Q: The target is ribosome maturation factor RimM from Clostridium novyi.

Target sequence: MEQFLAVGKIINTHGIKGEIKVMPSTDNVERFKELNEAYIDGNIVEIEGCKFQPGKVILKIKGIDSIEDAQRLKNKYIKVSRENAATLDEDCYYEADIVGCTVYDENEKQLGNIDEIIHTGSNDVYWIKGPNELLIPAIKSVIVDIDVNNKKIIIKPLEVWQ

Starting minibinder: SLSEEEVKRVLTRFAARTLRFAVRAGRISEEEARRIGRRWARANRREPTLPFVRANGSYIFIPINPEESERFIRRLARLLDRLR

Here is the predicted structure of the unmutated complex.
């Protein structure tokens, strides 16, 4: 089954001709130039062009030609097929690669599995299901290592989180 | 459908539990917990917000996407009910 991966969030309109401002989920924003299509609310859309601002991407989507049209897309996620996502930065992790990972602390104690990712626009929050349920912010001071190939995540010991 | 009041009540329960745990774990003092709680309350009035306290006593506030919050808030409420 083909999975779709969120690559950014539409945070605002841009200009009056239907462009949208996107907060990317990856540091490698230049790869947005390679996208010809994406999905919004499960509907395929054609990307006609992109421009860059510091930390942001401005997209033009075919058929979205007014500020009113663009405003209806605000707060929605832009997703791509896994195939198209393969061109993204190595330091980025896709939701489909994180959900289901087994979580350990640095002492090799198994804590549970990632059940859900809560997207916040800044840092994601991982919901871990196990003997005790845990919510952790997905930040470097909490996440020690992510190994998507082995479906394994290492975090700081449990006394950090409850 | 969750009201704004219900969302804030659930997040207040989460925040109270988070701060209480941080004090019991020795991460912050009672006075620091009150200060963080006041900062959190101000942030949460603007938008639904999750607080976390690291082992070193520093805090992180993560705002929640309001359009995608209902499922999460209901799930969080059920968790908090179990943890009493």
């Amino acid at each position: 089954m083909e999975q779709f991966l969120a690559v950014g969030k539409i945070i605002n309109t841009h200009g009056i001709k239907g462009e949208i401002k996107v907060m990317p989920s990856t540091d490698n924003v230049e790869r947005f130039k390679e996208l010809n299509e994406a999905y919004i609310d499960g509907n395929i859309v054609e990307i006609e062009g992109c421009k860059f601002q510091p930390g942001k991407v401005i997209l033009k989507i075919k058929g979205i030609d007014s500020i009113e049209d663009a405003q209806r897309l605000k707060n929605k996620y832009i997703k791509v097929s896994r195939e198209n996502a393969a061109t993204l930065d190595e330091d980025c992790y896709y939701e489909a690669d994180i959900v289901g990972c087994t979580v350990y602390d640095e002492n090799e104690k198994q804590l549970g599995n990632i059940d859900e990712i809560i997207h916040t626009g800044s840092n994601d929050v991982y919901w871990i299901k196990g003997p005790n349920e845990l919510l952790i912010p997905a930040i470097k001071s909490v996440i020690v290592d992510i190994d998507v190939n082995n479906k394994k995540i290492i975090i700081k010991p449990l006394e950090v989180w409850q | 459908s969750l009201s704004e009041e219900e969302v804030k009540r659930v997040l207040t329960r989460f925040a109270a539990r988070t701060l209480r745990f941080a004090v019991r774990a020795g991460r912050i003092s009672e006075e620091e917990a009150r200060r963080i709680g006041r900062r959190w309350a101000r942030a949460n009035r603007r938008e639904p917000t999750l607080p976390f306290v690291r082992a070193n006593g520093s805090y992180i506030f993560i705002p929640i996407n309001p359009e995608e919050s209902e499922r999460f808030i209901r799930r969080l409420a059920r968790l908090l009910d179990r943890l009493r």

A: Every structure and binding outcome here is a prediction from a modelled complex, not a measurement.

Q: Would the binder bind better or worse after P to F at position 63 and E to A at position 68?

A: Worse, by prediction, so the starting design remains the running best. Binder P63, on the second strand, grazes target T120 and S122, while binder E68, in a loop, has no lasting partner. The variant cannot be placed reliably on the target, and neither substitution can be singled out.

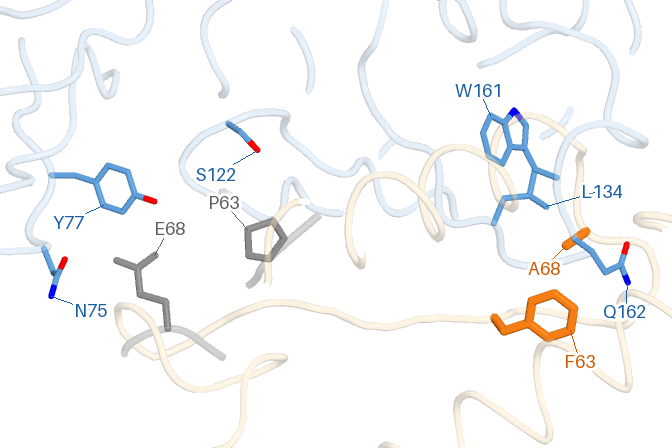
P to F at position 63 and E to A at position 68 on the earlier pose, with old side chains gray, new ones orange and target residues, including N75, Y77 and S122, blue. Throughout, dashed lines are the polar contacts of just the one model drawn; the description keeps to bonds found in a majority of the models.

Q: How do L to W at position 50 and P to L at position 63 look for binding?

A: Poor; predicted binding deteriorates. Binder L50, on the first strand, brushes target V125, and binder P63 lies by target T120 and S122. Larger side chains may not fit there, but the variant has no dependable pose to confirm that.

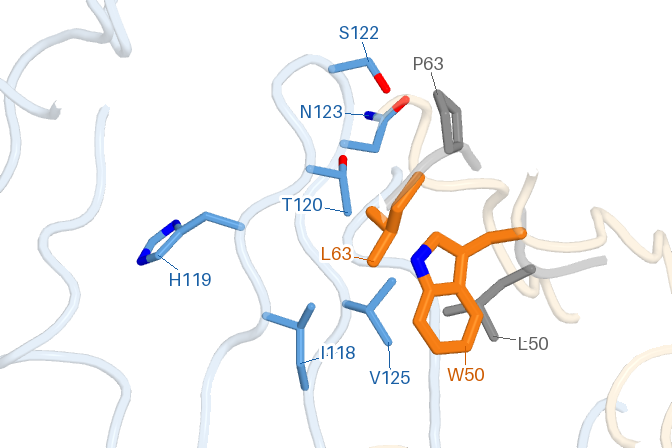
L to W at position 50 and P to L at position 63 on the earlier pose, with target T120, S122 and V125.

Q: Is the variant with L to Y at position 50 and R to T at position 75 a stronger binder?

A: No, it is predicted to be weaker, and its placement is uncertain. Binder R75, on the third helix, forms salt bridges with target D115, E116 and E133 and rests against W127. Threonine lacks the charge and reach for that acidic patch, though the tyrosine may also contribute.

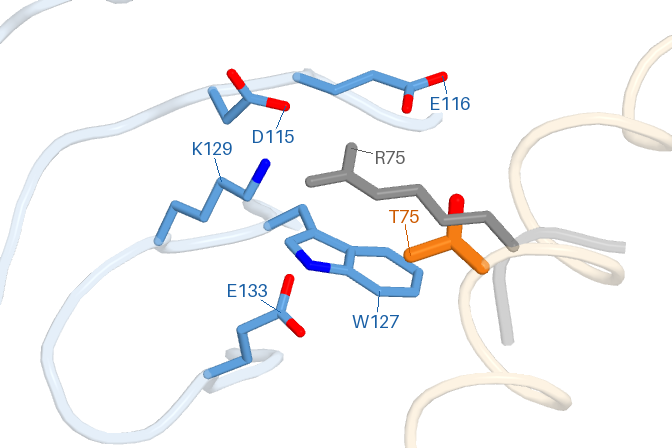
R to T at position 75 on the earlier pose, with target D115, E116, W127 and E133.

Q: Tighter or looser binding after F to I at position 52?

A: Neither, really, in the prediction, so F52 stays. On the binder's first strand, its ring covers target V125, L135 and P137, whereas isoleucine keeps only P137. Binder F14 gains contact with target L135, and binder A55 with target L158, which may offset the loss.

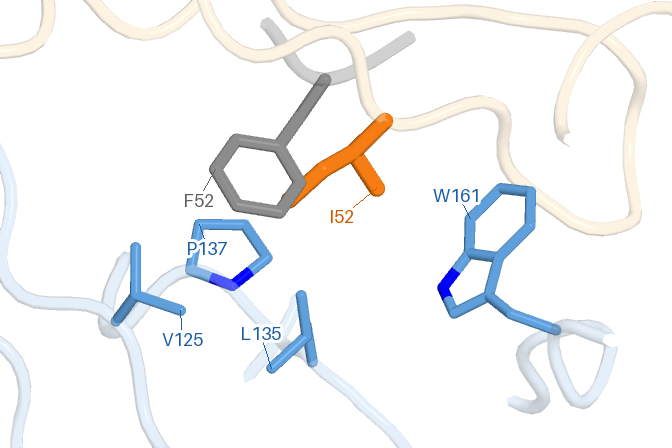
F to I at position 52, with target V125, L135 and P137.

Q: Do R to W at position 54 and I to N at position 62 give the target a stronger partner than the running best?

A: No, a weaker one is expected. Binder R54, on the first strand, hydrogen-bonds to target S141, and binder I62, on the second, lies against target T120 and P137. No trustworthy pose emerges for the variant, leaving the cause open.

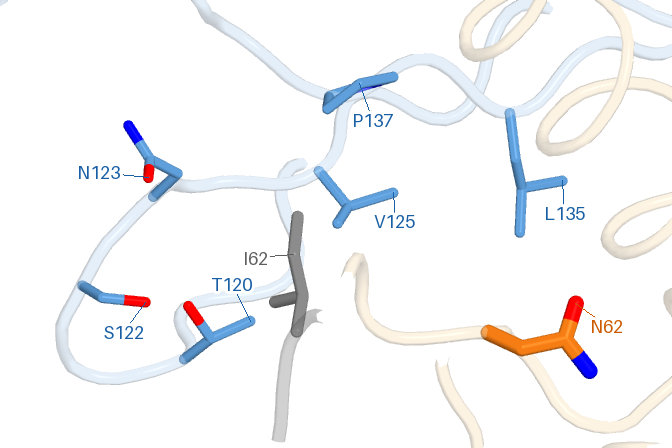
I to N at position 62 on the earlier pose, with target T120, N123 and P137.

Q: Would binding be better or worse after I to T at position 62?

A: Far better, as modelled, and this becomes the running best. Binder T62 keeps the contact with target T120 and exchanges P137 for N123, which it both touches and hydrogen-bonds to. Threonine is branched like isoleucine but smaller, and its hydroxyl probably suits this polar target loop. Asparagine is polar too, but differs in shape and appears only alongside another substitution.

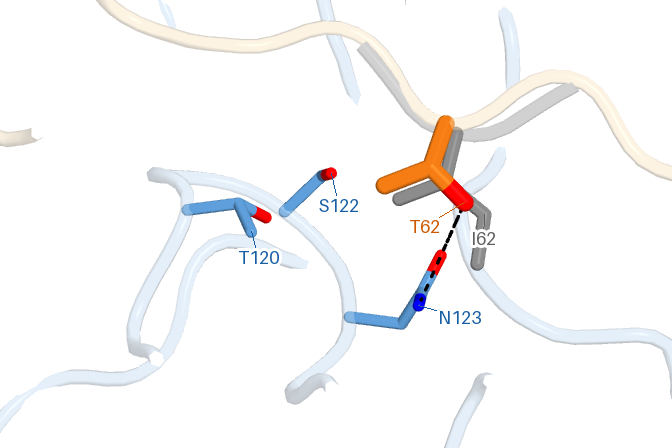
I to T at position 62, the old binder overlaid on the new pose, with target T120, S122 and N123.

Q: How do F to L at position 52 and F to Y at position 72 look?

A: Very poor; computed binding falls sharply, with no reliable pose. In the running best, binder F52 meets target V125, L135, I136 and P137, while F72, on the binder's third helix, meets target I118, W127 and L135. Both patches are hydrophobic, so reduced coverage at one or a buried hydroxyl at the other could be costly.

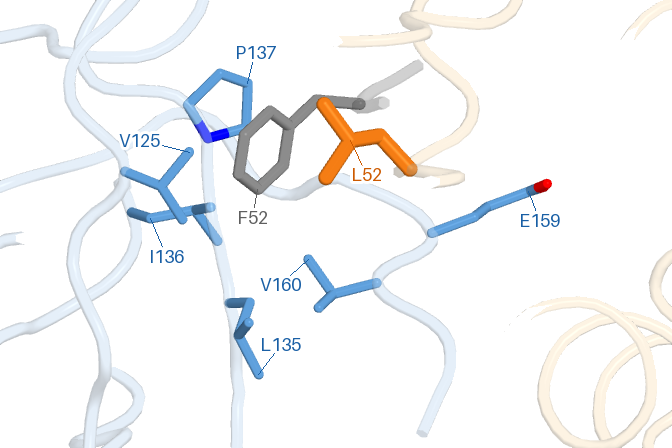
F to L at position 52, with target V125, L135, I136 and P137.

Q: Is the variant with F to Y at position 52 and L to G at position 79 stronger?

A: No, it is predicted to be much weaker. Binder L79, on the third helix, sits against target W127, E133 and W161. Glycine removes that side chain and tends to loosen helices, while tyrosine brings a hydroxyl to the nonpolar surroundings of binder F52. Either could matter, since the variant's placement is unresolved.

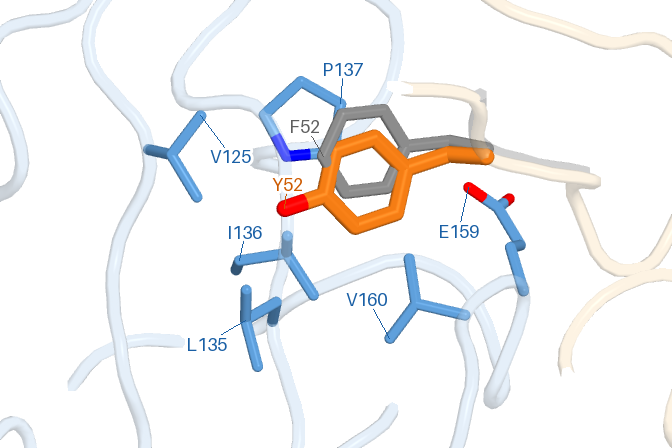
F to Y at position 52 on the earlier pose, with target V125, L135 and P137.

Q: Tighter or looser after K to R at position 8?

A: Looser, the prediction says. Neither residue, on the binder's first helix, holds a steady contact with the target. The binder shifts position, but the contacts do not explain the result.

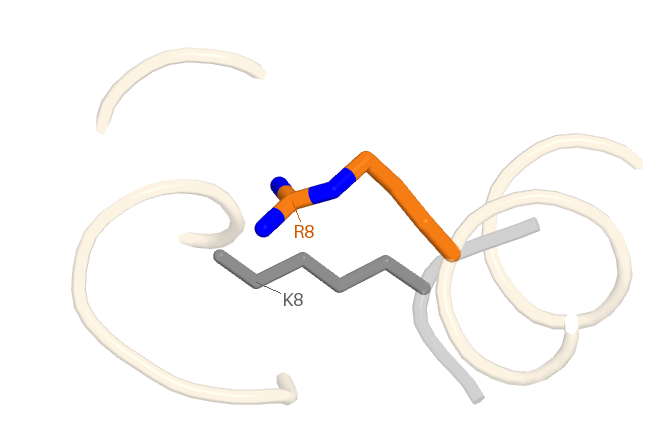
K to R at position 8, the old binder overlaid on the new pose, with no target residue near enough to draw.

Q: Do I to V at position 60 and N to D at position 65 give the target a stronger partner?

A: No, a far weaker one is predicted, without a credible pose. Binder I60, on the second strand, leans on target I139, and binder loop residue N65 makes a backbone-to-backbone hydrogen bond with target T120. Valine's shorter reach or aspartate's charge might disturb this arrangement.

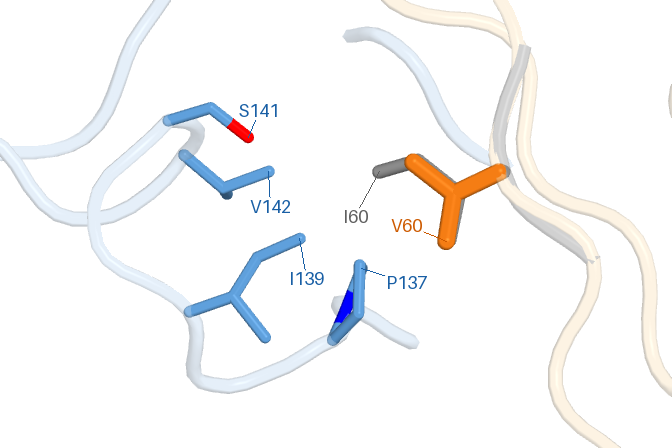
I to V at position 60 on the earlier pose, with target P137 and I139.

Q: Would the binder do better or worse after F to M at position 21 and R to L at position 54?

A: Much better, by prediction, and both enter the running best. On the binder's first helix, F21 touches target Q162, whereas M21 touches target E159. Binder R54 gives up a salt bridge to target D27 and a hydrogen bond to S141, and the leucine skims target P137, I139, S141, V142 and L158.

Leucine may suit that mostly nonpolar patch, though the round cannot divide the credit. The gain comes despite lost backbone hydrogen bonds from binder P63 and N65 to target S122 and T120, respectively.

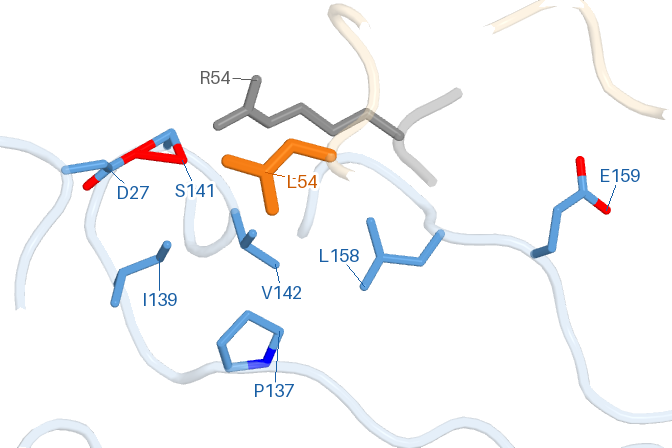
R to L at position 54, with target D27, P137, I139, S141, V142 and L158.

Q: How does L to A at position 50 look for binding?

A: Poor; modelled binding weakens. Alanine loses the light touch on target V125. Binder F52 also loses target I136, and binder I60 loses target P137, suggesting that L50 helps position other side chains despite making little contact itself.

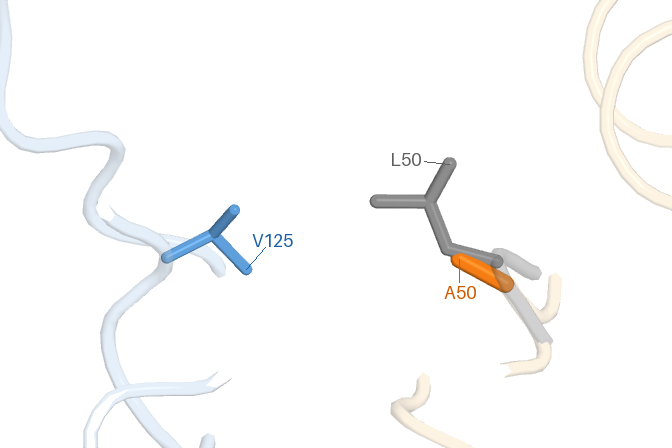
L to A at position 50, with target V125.

Q: Is the variant with R to Y at position 75 a stronger binder?

A: No, it is expected to be far weaker, and it finds no convincing pose. Binder R75 pairs with target D115 and E116 and lies against W127. Tyrosine could offer packing but no positive charge, so the salt bridges probably matter, even with the target's positive K129 nearby.

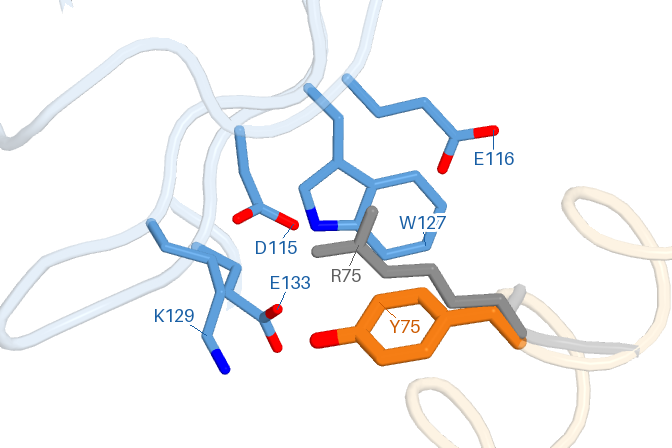
R to Y at position 75 on the earlier pose, with target D115, E116, W127 and K129.

Q: Tighter or looser after R to F at position 17, T to Q at position 18 and A to S at position 55?

A: Tighter, as computed, and all three join the running best. On the binder's first helix, F17 keeps arginine's contact with target W161 but loses its hydrogen bond to the Q162 backbone. Binder Q18 touches target W161 more lightly than T18 does.

In a binder loop, A55 only grazes target P157 and L158, whereas serine hydrogen-bonds to the P157 backbone. That bond or the aromatic pairing with W161 could explain the gain, but neither is isolated.

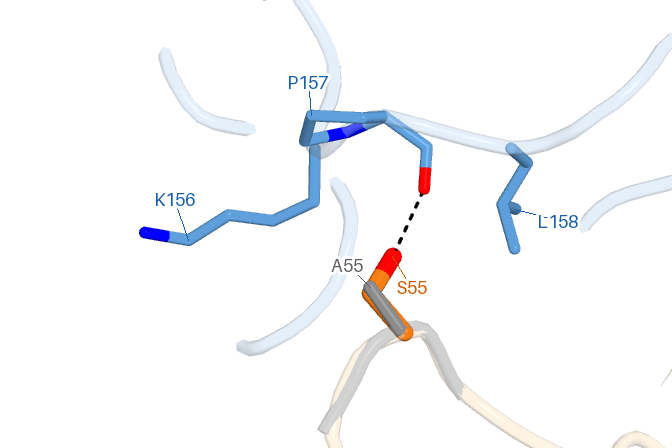
A to S at position 55, the old binder overlaid on the new pose, with target K156, P157 and L158.

Q: Do R to D at position 27, S to N at position 55 and L to F at position 83 make a stronger partner than the running best?

A: No, a much weaker one in the prediction. Among these binder loop residues, N55 keeps the bond to target P157, and F83 keeps contact with target W161 and Q162. Binder D27, however, loses arginine's salt bridge to target E159, making charge reversal the likeliest, though unproven, cause. Added contacts from binder L50 to target V125 and binder R75 to target E133 do not compensate.

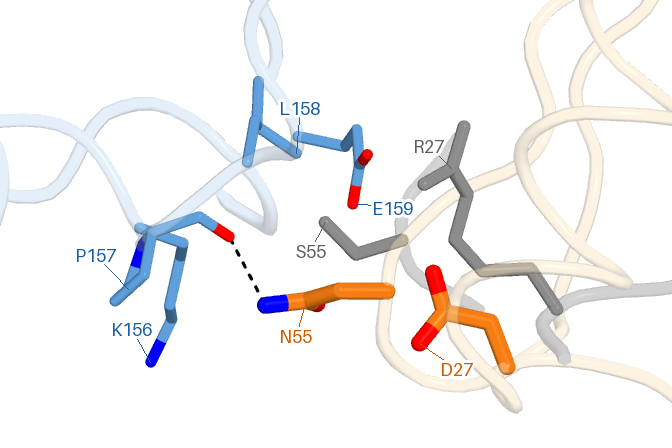
S to N at position 55 and R to D at position 27, with target P157 and E159.

Q: Would binding be better or worse after F to I at position 72?

A: Far worse, the prediction suggests. Binder I72 still meets target I118 and W127 but misses L135, and binder L79 loses target W127. Binder R75 gains a salt bridge to target E133, yet the phenyl ring's broad fit seems to matter more.

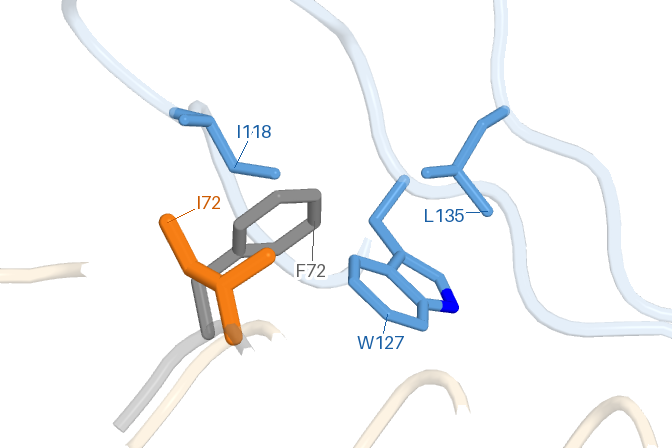
F to I at position 72, with target I118, W127 and L135.

Q: How do S to V at position 55, N to L at position 65 and F to Y at position 72 look?

A: Very poor; predicted binding drops steeply. Binder V55 trades serine's bond to target P157 for contact with K156, binder residue 65 moves from target N75 to Y77, and binder Y72 keeps target I118 and W127 but loses L135.

The pose changes too: binder L54 gains target E159 and V160, while binder F14 and F17 leave target W161 and binder R27 loses its salt bridge. No single substitution can be blamed.

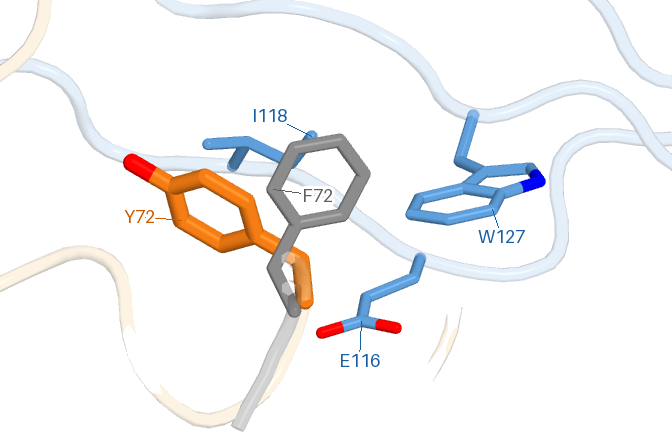
F to Y at position 72, the old binder overlaid on the new pose, with target E116, I118 and W127.

Q: Is the variant with F to W at position 17 stronger?

A: No, it is modelled as weaker. Binder W17 still contacts target W161, but binder F14 and L79 no longer do. The larger ring may displace its neighbours from their shared partner.

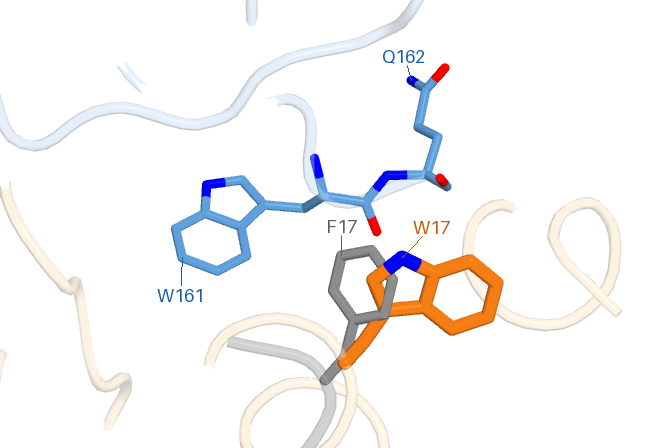
F to W at position 17, with target W161 and Q162.

Q: Which design comes out best overall?

A: The one carrying I to T at position 62, F to M at position 21, R to L at position 54, R to F at position 17, T to Q at position 18 and A to S at position 55. It is predicted to bind far better than the start, with a confidently modelled interface.

Final sequence: SLSEEEVKRVLTRFAAFQLRMAVRAGRISEEEARRIGRRWARANRREPTLPFVLSNGSYIFTPINPEESERFIRRLARLLDRLR

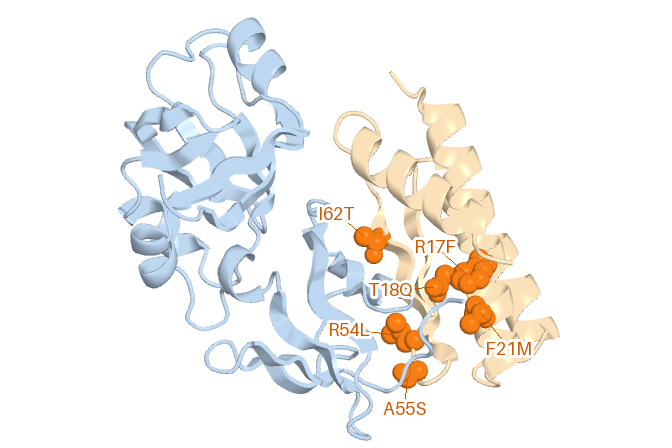
The whole final complex, with the target pale blue, the binder pale orange and side chains that differ from the start as orange spheres.

Q: What does this target want from a binder?

A: The predictions favor a closely fitted hydrophobic centre: binder F72 against target I118, W127 and L135, binder F52 and I60 around target P137, and binder F14, F17, L79 and L83 around target W161. Position 52 tolerates isoleucine, and leucine at 50 appears to support the packing.

Around that centre, they favor positive side chains facing acidic ones, especially binder R75 by target D115 and E116, and probably binder R27 by target E159. Small hydroxyl side chains seem to suit the target's loops: binder T62, bonding to target N123, is the clearest gain, while binder S55 helps, if at all, as part of a group. The same caution applies to the binder's nonpolar M21 and L54.

The predictions argue against isoleucine at binder position 72, tyrosine at 75, alanine at 50, tryptophan at 17 and, for unclear reasons, arginine at 8. Tyrosine at 72, aspartate at 27, glycine at 79, aromatic rings at 50 and replacing binder P63 also look unfavorable, though only on evidence from combined substitutions.